Mutating a minibinder against a YbgC/FadM family acyl-CoA thioesterase

The target, a thioesterase from Clostridia or one domain of it: MNYYDFEIRPRYEETDQMGVVYHGNYYRYFEVGRCEYLRSLGYSYRGLEEAGIILPVVESSCRYRVPILYDQEIIIRTFIETFKGVKIAFLYQLLDKETGQLLAEGQTLHAFVDKAMRPLRVSRLDEAFVKAIEDAMEGKASQKIKE

The starting binder, 94 residues long: GLSKKEFKKEAKEKFKKIIEIVKNKGKYSEEEFKRRNGKATRKLMKVVVKYAASQEKKEKIQNSFFKYLYKLVPNGPSKNSLKEFEKLLKKVTQ

This is the structural model for those sequences.
């Protein structure tokens, strides 16, 4: 399964008094990873919305393994798990950049909808967009820089 | 991996370092305290993960420490926390 890596550091305000990242912020990290993955394929959420494609979250989950802490360098590793029907699903791993330690895992499920919030089937999406996603899932995209 | 005895010894040492940092909280700015506490906490969790990697119930062990550390969050550990931490070490190494 091919993936896209994006590096972040937790911000001061994302952490509690002890410097531990609030667990709700893990979903923000997933969103960053997802958005950056799509951007690496040439697509932004704003651009998709302008083209009449909205991508609301339907389901999400997170498994916490090791606390994430202020000033820790982490990698958001994002995978496209499924892309069919009216849906796209992403998987996430949060990794310690220095050691590769798995810190958390997550999953989000999204539906493609138009501006009226009606489902859009993948078969009706722009062909270039569909090909970009499918190529990324197969390892034909610009993910060549990750090791 | 770490033996049970090595794990308990190393984990306890790393936890005591966190206690020391919390005791000295007033010596640091809030940002520097978060940085120091974060580094020490990561060192403890590296030991936990190293031990857990060779264990059948790897995920349960890691989750037990995550929950314990998160429980401490408002105030952080003190010397009084050491007894609870030792009970956790015993529980996960049974």
């Amino acid at each position: 399964m091919n993936y896209y890596d994006f590096e972040i550091r937790p911000r001061y305000e994302e952490t509690d008094q002890m410097g531990v990242v609030y667990h709700g912020n893990y979903y923000r990290y997933f969103e960053v990873g997802r958005c950056e993955y799509l951007r690496s394929l040439g697509y932004s959420y704003r651009g998709l919305e302008e083209a009449g494609i909205i991508l609301p979250v339907v389901e999400s989950s997170c498994r916490y393994r090791v606390p994430i802490l202020y000033d820790q360098e982490i990698i958001i590793r994002t995978f496209i798990e499924t892309f069919k029907g009216v849906k796209i699903a992403f998987l996430y791993q949060l990794l310690d950049k220095e050691t590769g330690q798995l810190l958390a895992e997550g999953q989000t499920l999204h539906a493609f909808v138009d501006k009226a919030m009606r489902p859009l089937r993948v078969s009706r999406l722009d062909e270039a967009f569909v090909k970009a996603i499918e190529d990324a899932m197969e390892g034909k995209a610009s993910q060549k820089i990750k090791e | 991996g770490l033996s049970k005895k090595e794990f308990k010894k190393e984990a306890k040492e790393k936890f005591k370092k966190i206690i020391e940092i919390v005791k000295n909280k007033g010596k640091y700015s809030e940002e520097e305290f978060k940085r120091r506490n974060g580094k020490a906490t990561r060192k403890l969790m590296k030991v936990v993960v190293k031990y857990a990697a060779s264990q059948e119930k790897k995920e349960k062990i890691q989750n037990s420490f995550f929950k314990y550390l998160y429980k401490l969050v408002p105030n952080g550990p003190s010397k009084n926390s050491l007894k609870e931490f030792e009970k956790l070490l015993k529980k996960v190494t049974q």

The site is mostly loops. It takes in the target's helical Tyr12, the stretch from Thr15 to Val20, most of Arg65 to Gln72, and Glu98, Thr99, Gln101 and Leu102. Both chains have a Leu69 and a Tyr70, so watch which is meant.

All structures and outcomes here are computed predictions, and real binding may differ. Each mutant is made from, and compared with, the incumbent, the best binder so far.

Problem: Is binding lost with arginine 35 to tyrosine and arginine 42 to phenylalanine?

Solution: Yes, predicted binding declines, and the starting design stays. Two positive side chains on the binder's second helix become aromatic, but neither design is placed reliably on the target, so contacts cannot explain the decline.

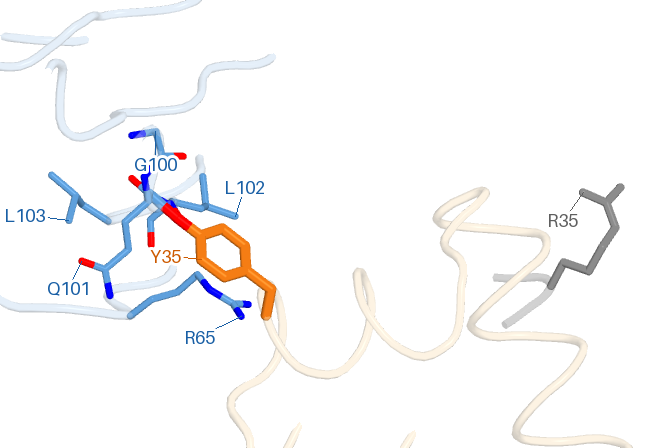
Arginine 35 to tyrosine near target Arg65 and Gly100 to Leu103, with the old binder laid onto the new pose, the old side chain gray, the new one orange and target residues blue. Dashes in these pictures mark polar contacts in a single prediction; the text goes by what most predictions agree on, which may be fewer bonds.

Problem: Can I order isoleucine 21 to valine and glutamate 30 to aspartate without worrying about losing binding?

Solution: Yes, binding is predicted to improve, and this mutant becomes the incumbent. The binder now takes a definite position, with Asp30 on its second helix against target Tyr12. Val21, on the first helix, makes no lasting target contact. Both side chains lose one carbon, and neither mutation can be credited alone.

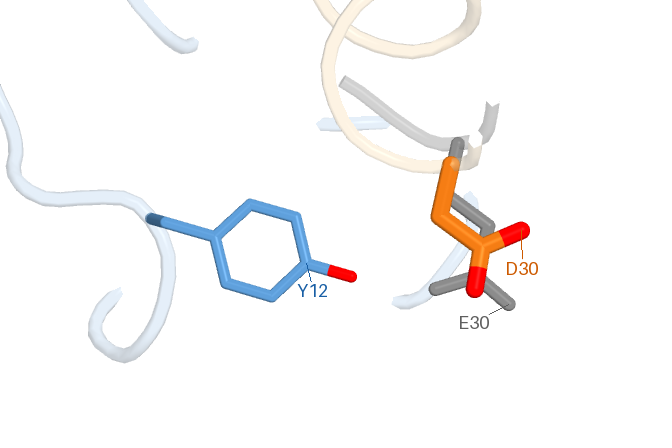
Glutamate 30 to aspartate, beside target Tyr12.

Problem: Evaluate the effect of asparagine 37 to leucine and methionine 45 to leucine on affinity.

Solution: Predicted affinity increases greatly, and both mutations are carried forward. Binder Asn37 hydrogen bonds to the backbone of target Met18, whereas Leu37 packs against that residue, plausibly a better match for its nonpolar side chain. Binder Met45 rests on target Val66 and Pro67, while Leu45 only grazes Val66. Some contacts go elsewhere, but binder Leu69 reaches target Met18 and binder Tyr70 bonds to target Asp16. Each mutation's share is unknown.

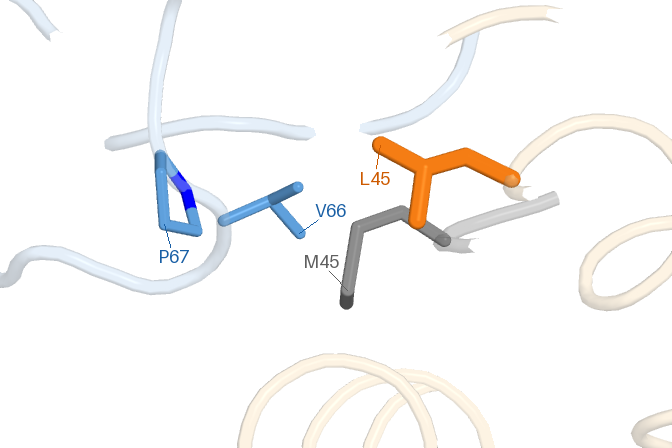
Methionine 45 to leucine, beside target Val66 and Pro67.

Problem: Choose one label for leucine 37 to methionine: beneficial, detrimental, or neutral.

Solution: Detrimental in the prediction, so binder Leu37 stays. Either side chain lies against target Met18, though the mutant loses the contact between binder Lys46 and target Thr99. Branched leucine may fit this spot better than the more flexible methionine.

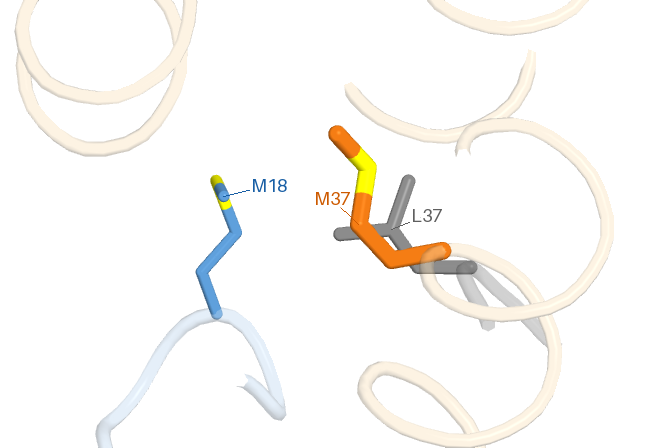
Leucine 37 to methionine, beside target Met18.

Problem: Is binding lost with arginine 42 to leucine and valine 73 to tryptophan?

Solution: Yes, predicted binding declines sharply, and the incumbent stands. Binder position 42 still meets target Leu69 and Gln72, and position 73, on the third helix, still meets target Met18. However, the binder shifts, breaking its Tyr70 hydrogen bond to target Asp16 and its Glu59 salt bridge to target Arg63. Tryptophan's bulk or the lost charge could be responsible.

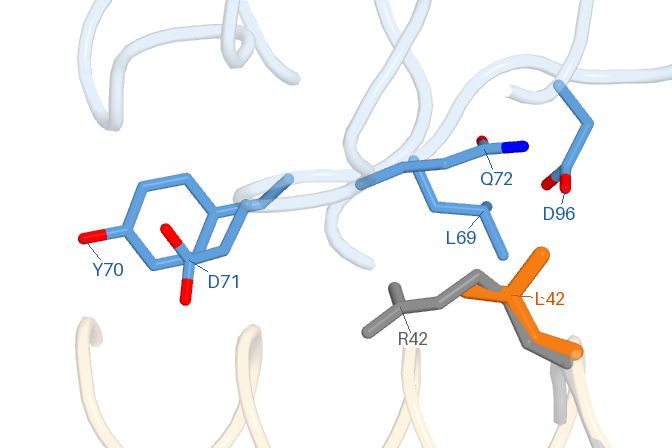
Arginine 42 to leucine, with target Leu69 to Gln72 and Asp96.

Problem: Can I order phenylalanine 66 to tryptophan without worrying about losing binding?

Solution: No, binding is expected to drop steeply, so Phe66 stays. From the binder's third helix it sits against target Val20 and Pro67. Tryptophan keeps these and adds target Met18, but binder Lys34, Lys46 and Glu59 lose contacts with target Tyr70, Thr99 and Arg63, respectively. The larger ring may gain local contact at the expense of the overall fit.

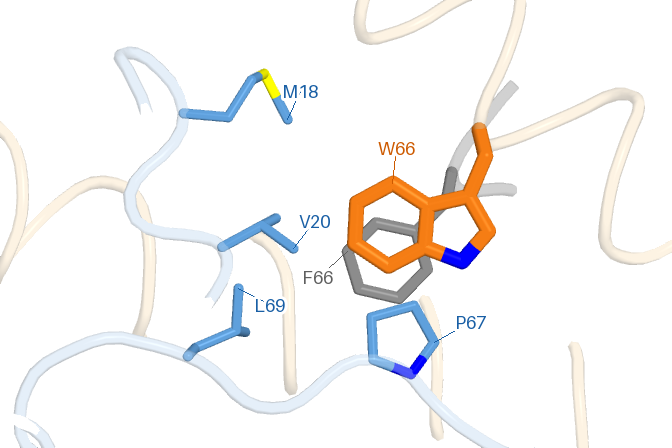
Phenylalanine 66 to tryptophan, with target Met18, Val20, Pro67 and Leu69.

Problem: Evaluate the effect of glycine 38 to serine and proline 74 to alanine on affinity.

Solution: There is no discernible effect on predicted affinity, and the incumbent stays. Gly38, on the binder's second helix, just brushes target Leu69, and serine adds only faint contact with target Met18, Gly19 and Tyr70. Neither residue at binder position 74 steadily touches the target, and binder Lys46 leaves target Thr99.

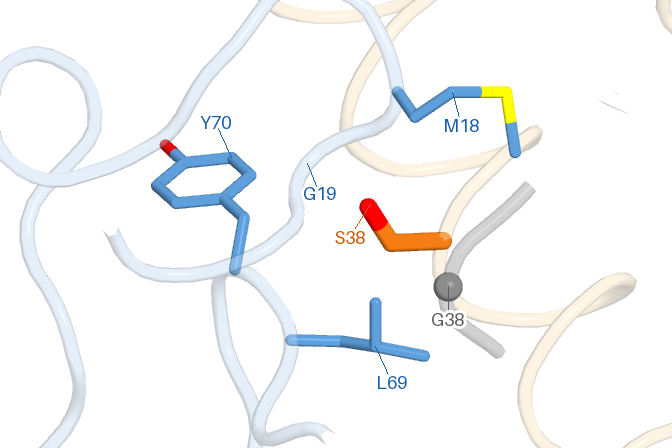
Glycine 38 to serine, with target Met18, Gly19, Leu69 and Tyr70.

Problem: Choose one label for arginine 35 to tyrosine with tyrosine 70 to methionine: beneficial, detrimental, or neutral.

Solution: Strongly detrimental as modelled, so neither is kept. Binder Tyr35 retains arginine's contact with target Tyr70 and adds Asp71. The binder's own Tyr70 bonds to target Asp16 and leans on Met18, while methionine does neither, and the binder moves. Losing a hydroxyl suited to aspartate is a plausible cause, though this pair does not isolate it.

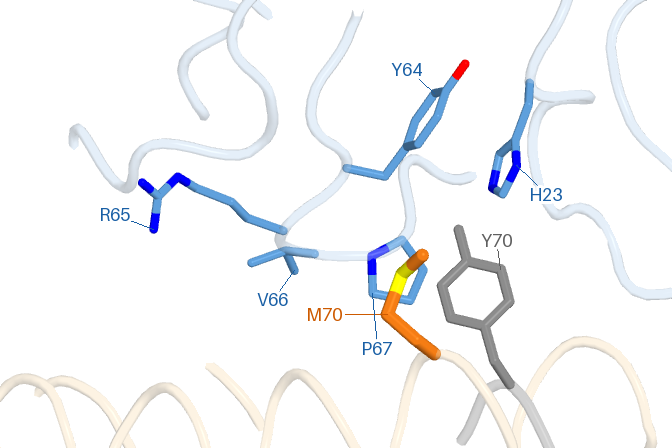
Tyrosine 70 to methionine, with the old binder laid onto the new pose, near target His23 and Tyr64 to Pro67.

Problem: Is binding lost with lysine 34 to glutamate and glutamine 62 to asparagine?

Solution: Yes, predicted binding falls heavily, and the incumbent remains. The mutant has no reliable placement. Binder Lys34 lies among target Tyr12, Gln17, Gly19 and Tyr70, and hydrogen bonds to the Thr15 side chain and the Thr15 and Asp16 backbone. Glutamate reverses the charge and cannot donate such bonds. Binder Gln62 only skims target Val66, so position 34 is the likelier cause.

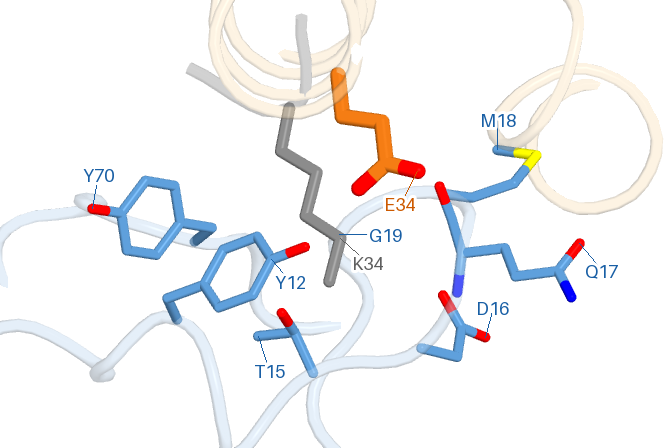
Lysine 34 to glutamate, with the mutant laid onto the earlier pose, among target Tyr12, Thr15 to Gly19 and Tyr70.

Problem: Can I order glycine 38 to serine alone without worrying about losing binding?

Solution: Yes, binding is predicted to improve greatly, and this is the new incumbent. Where glycine offers no side chain, binder Ser38 hydrogen bonds to the backbone of target Tyr70. Binder Asn63 also bonds to the target's Arg65 backbone, and binder Glu59 gains target Val66 while giving up Arg63. By inference, proline 74 to alanine cancels this benefit in the earlier pair, though no direct contact shows how.

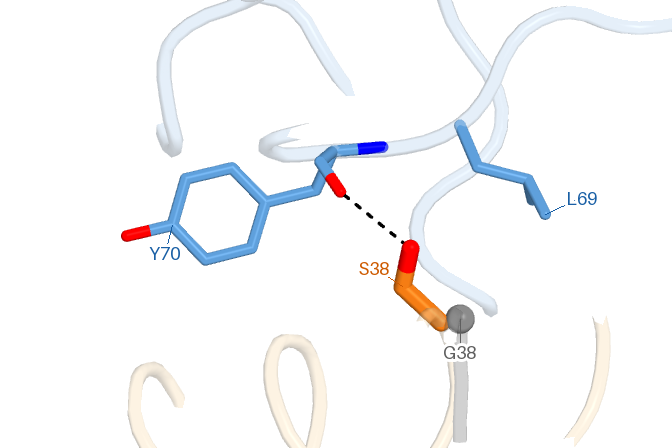
Glycine 38 to serine, beside target Leu69 and Tyr70.

Problem: Evaluate the effect of arginine 35 to lysine and tyrosine 68 to phenylalanine on affinity.

Solution: Predicted affinity decreases greatly, and neither is kept. Binder Lys35 touches target Tyr70, as arginine does, and adds Asp71. Binder position 68 has no stable target contact either way. Elsewhere, binder Lys34, Lys46 and Gln55 lose contacts with target Gln17, Glu98 and Leu102 while others form. The local contacts do not explain why such conservative mutations cost so much.

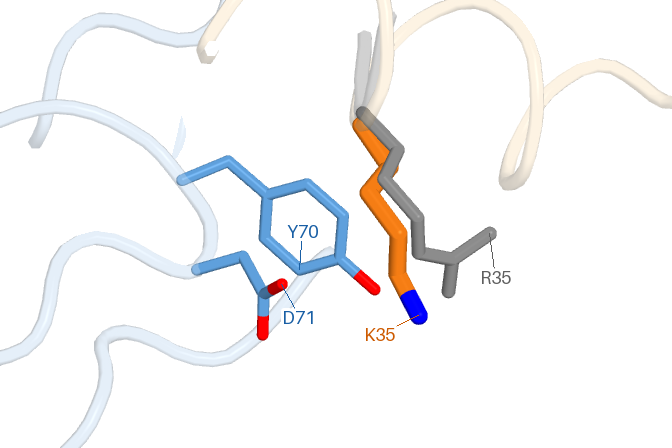
Arginine 35 to lysine, beside target Tyr70 and Asp71.

Problem: Choose one label for glutamine 55 to histidine with phenylalanine 66 to isoleucine: beneficial, detrimental, or neutral.

Solution: Strongly detrimental by prediction, so the incumbent holds. Its Phe66 spans target Met18, Val20, Pro67 and Leu69, whereas isoleucine reaches only Pro67 and seems too small for this nonpolar patch. Also on the third helix, His55 loses glutamine's hydrogen bond to the backbone of target Leu102. Both losses may matter.

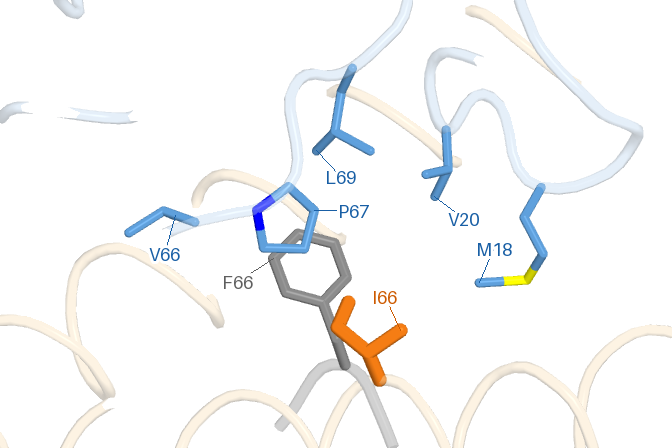
Phenylalanine 66 to isoleucine, with target Met18, Val20, Val66, Pro67 and Leu69.

Problem: Is binding lost with glutamine 62 to asparagine and leucine 69 to lysine?

Solution: Yes, predicted binding declines severely, and the mutant, which cannot be placed with confidence, is dropped. In the incumbent, Gln62 touches target Val66 and bonds to Gln101, while binder Leu69 rests on target Met18. Asparagine may be too short, and lysine would put a charge beside a nonpolar residue. Both mutants carrying Asn62 lose their placement, but each also has another mutation.

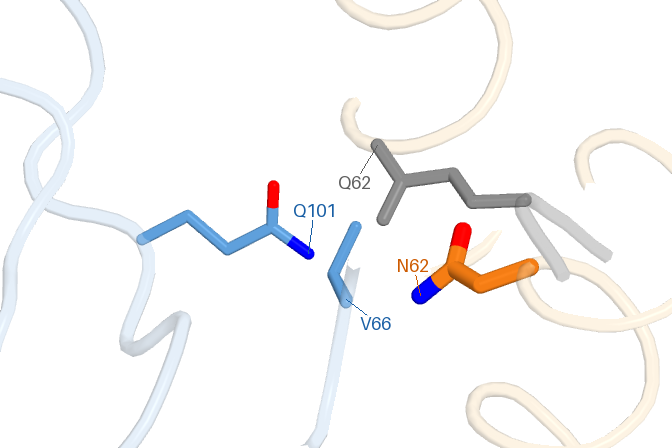
Glutamine 62 to asparagine, with the mutant laid onto the earlier pose, near target Val66 and Gln101.

Problem: Can I order lysine 8 to glutamine and leucine 37 to methionine without worrying about losing binding?

Solution: No, a large drop is predicted, and the incumbent stays. Binder position 8, on the first helix, has no steady partner on the target before or after. Met37 keeps leucine's contact with target Met18, but binder Arg42 loses its bond to the target's Tyr70 backbone, and binder Lys46 its salt bridge to target Glu98. This agrees with the earlier methionine result, although Gln8 may contribute.

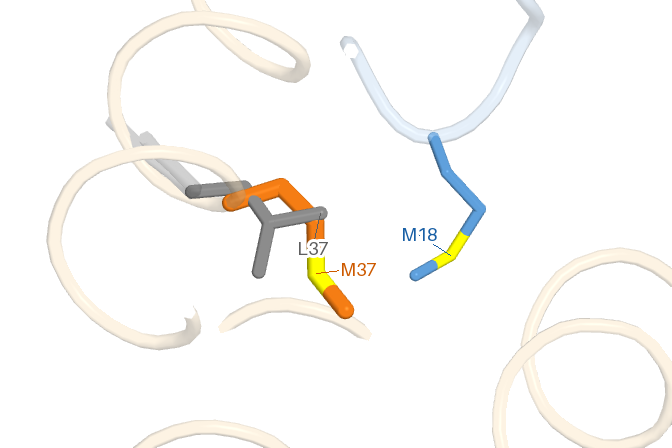
Leucine 37 to methionine, next to target Met18.

Problem: Evaluate the effect of arginine 42 to tyrosine and glutamine 55 to valine on affinity.

Solution: Computed affinity decreases sharply, so neither is kept. Binder Tyr42 trades arginine's bond to the target's Tyr70 backbone for bonds to target Asp96 and Glu98. Nonpolar Val55 cannot replace glutamine's bond to target Leu102. The binder shifts, and its Ser38 also loses its backbone partner. The new side-chain bonds apparently do not make up for those to the target's backbone.

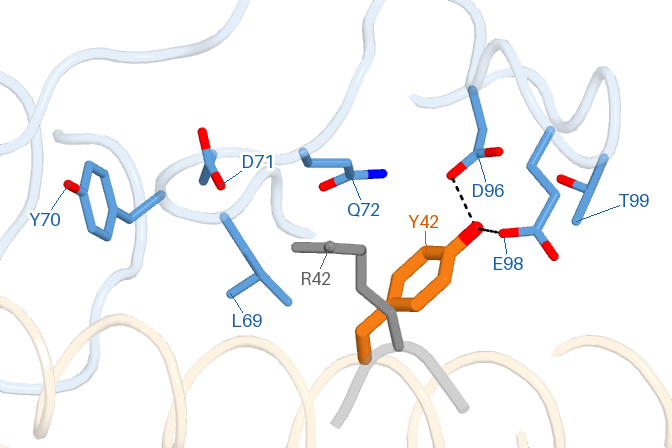
Arginine 42 to tyrosine, with target Leu69 to Gln72, Asp96, Glu98 and Thr99.

Problem: Choose one label for aspartate 30 to leucine with lysine 46 to tyrosine: beneficial, detrimental, or neutral.

Solution: Highly detrimental as modelled, and the incumbent remains. Binder position 30 only grazes target Tyr12 with either side chain. Binder Tyr46 keeps lysine's contact with target Thr99 but, being uncharged, loses the salt bridge to Glu98. The bridge from binder Glu59 to target Arg65 goes too, so lost charge pairing is a reasonable explanation.

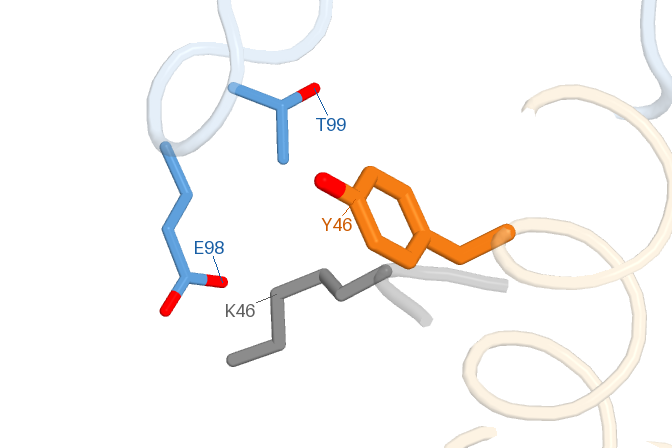
Lysine 46 to tyrosine, beside target Glu98 and Thr99.

Problem: Is binding lost with tyrosine 70 to leucine?

Solution: Yes, predicted binding declines greatly, so binder Tyr70 stays. It hydrogen bonds to target Asp16 and covers Met18 and Val20, whereas leucine scarcely reaches Val20. Together with the methionine mutant at this position, this suggests that a nonpolar side chain is not enough without tyrosine's ring, its hydroxyl or both.

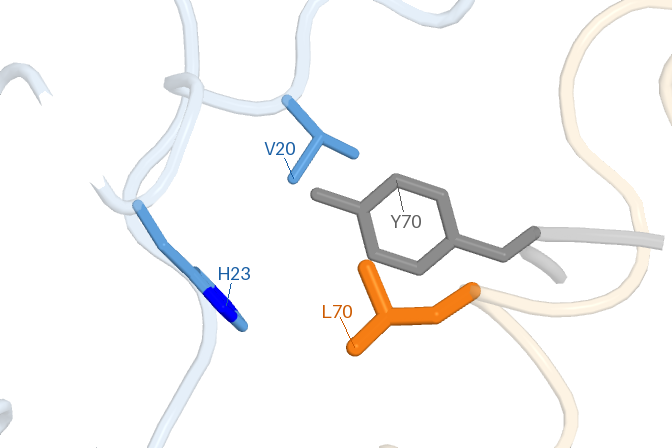
Tyrosine 70 to leucine, with the old binder laid onto the new pose, near target Val20 and His23.

Problem: Can I order phenylalanine 33 to tyrosine and glutamine 55 to serine without worrying about losing binding?

Solution: No, binding is expected to drop, and neither is kept. Binder Tyr33 loses phenylalanine's light touch on target Gln17. Binder Ser55 merely brushes target Arg65 and is probably too short for glutamine's bond to target Leu102. Binder Ser38 also loses its bond to target Tyr70. Either mutation could contribute.

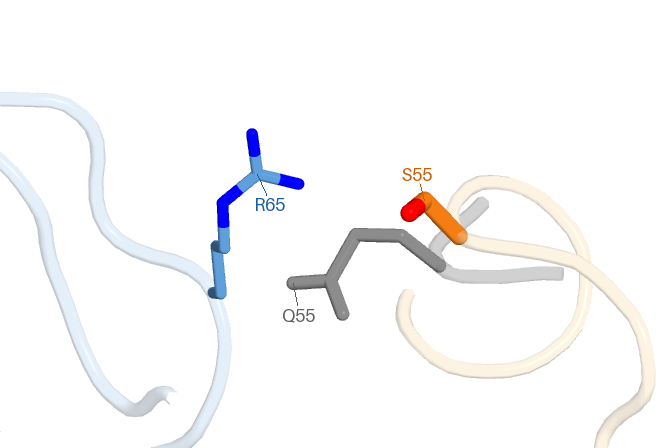
Glutamine 55 to serine, with the old binder laid onto the new pose, near target Arg65.

The best design overall carries isoleucine 21 to valine, glutamate 30 to aspartate, asparagine 37 to leucine, glycine 38 to serine and methionine 45 to leucine. It is predicted to bind far better than the start, through a confidently modelled interface.

Its sequence: GLSKKEFKKEAKEKFKKIIEVVKNKGKYSDEEFKRRLSKATRKLLKVVVKYAASQEKKEKIQNSFFKYLYKLVPNGPSKNSLKEFEKLLKKVTQ

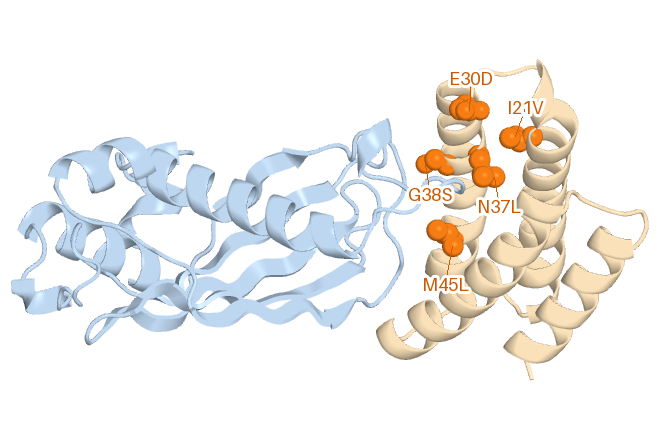
The whole final complex, with the target pale blue, the binder pale orange and side chains that differ from the start as orange spheres.

The predictions favor a binder whose second and third helices cover the target's nonpolar Met18, Val20, Pro67 and Leu69. Binder Leu37, Phe66, Leu69, Tyr70 and Val73 all gather on target Met18. Single mutations give the firmest preferences: leucine over methionine at 37, serine over glycine at 38, phenylalanine over tryptophan at 66, and tyrosine, which also bonds to target Asp16, over leucine at 70.

Around that patch, the predictions favor polar side chains that reach the backbone of the target's loops: binder Lys34 to target Thr15 and Asp16, Ser38 and Arg42 to target Tyr70, Gln55 to target Leu102, and Asn63 to target Arg65. Binder Gln62 bonds to target Gln101, while binder Lys46 and Glu59 pair with the opposite charges of target Glu98 and Arg65. Except for Ser38, these preferences rest on paired mutations or on modelled contacts alone.

The predictions argue against resizing binder Phe66 and, less certainly, against reversing the charge at 34, adding charge at 69 or bulk at 73, and replacing the binder's Arg35, Arg42, Lys46, Gln55, Gln62 or Pro74. They favor an added contact when the surrounding hydrogen bonds survive it.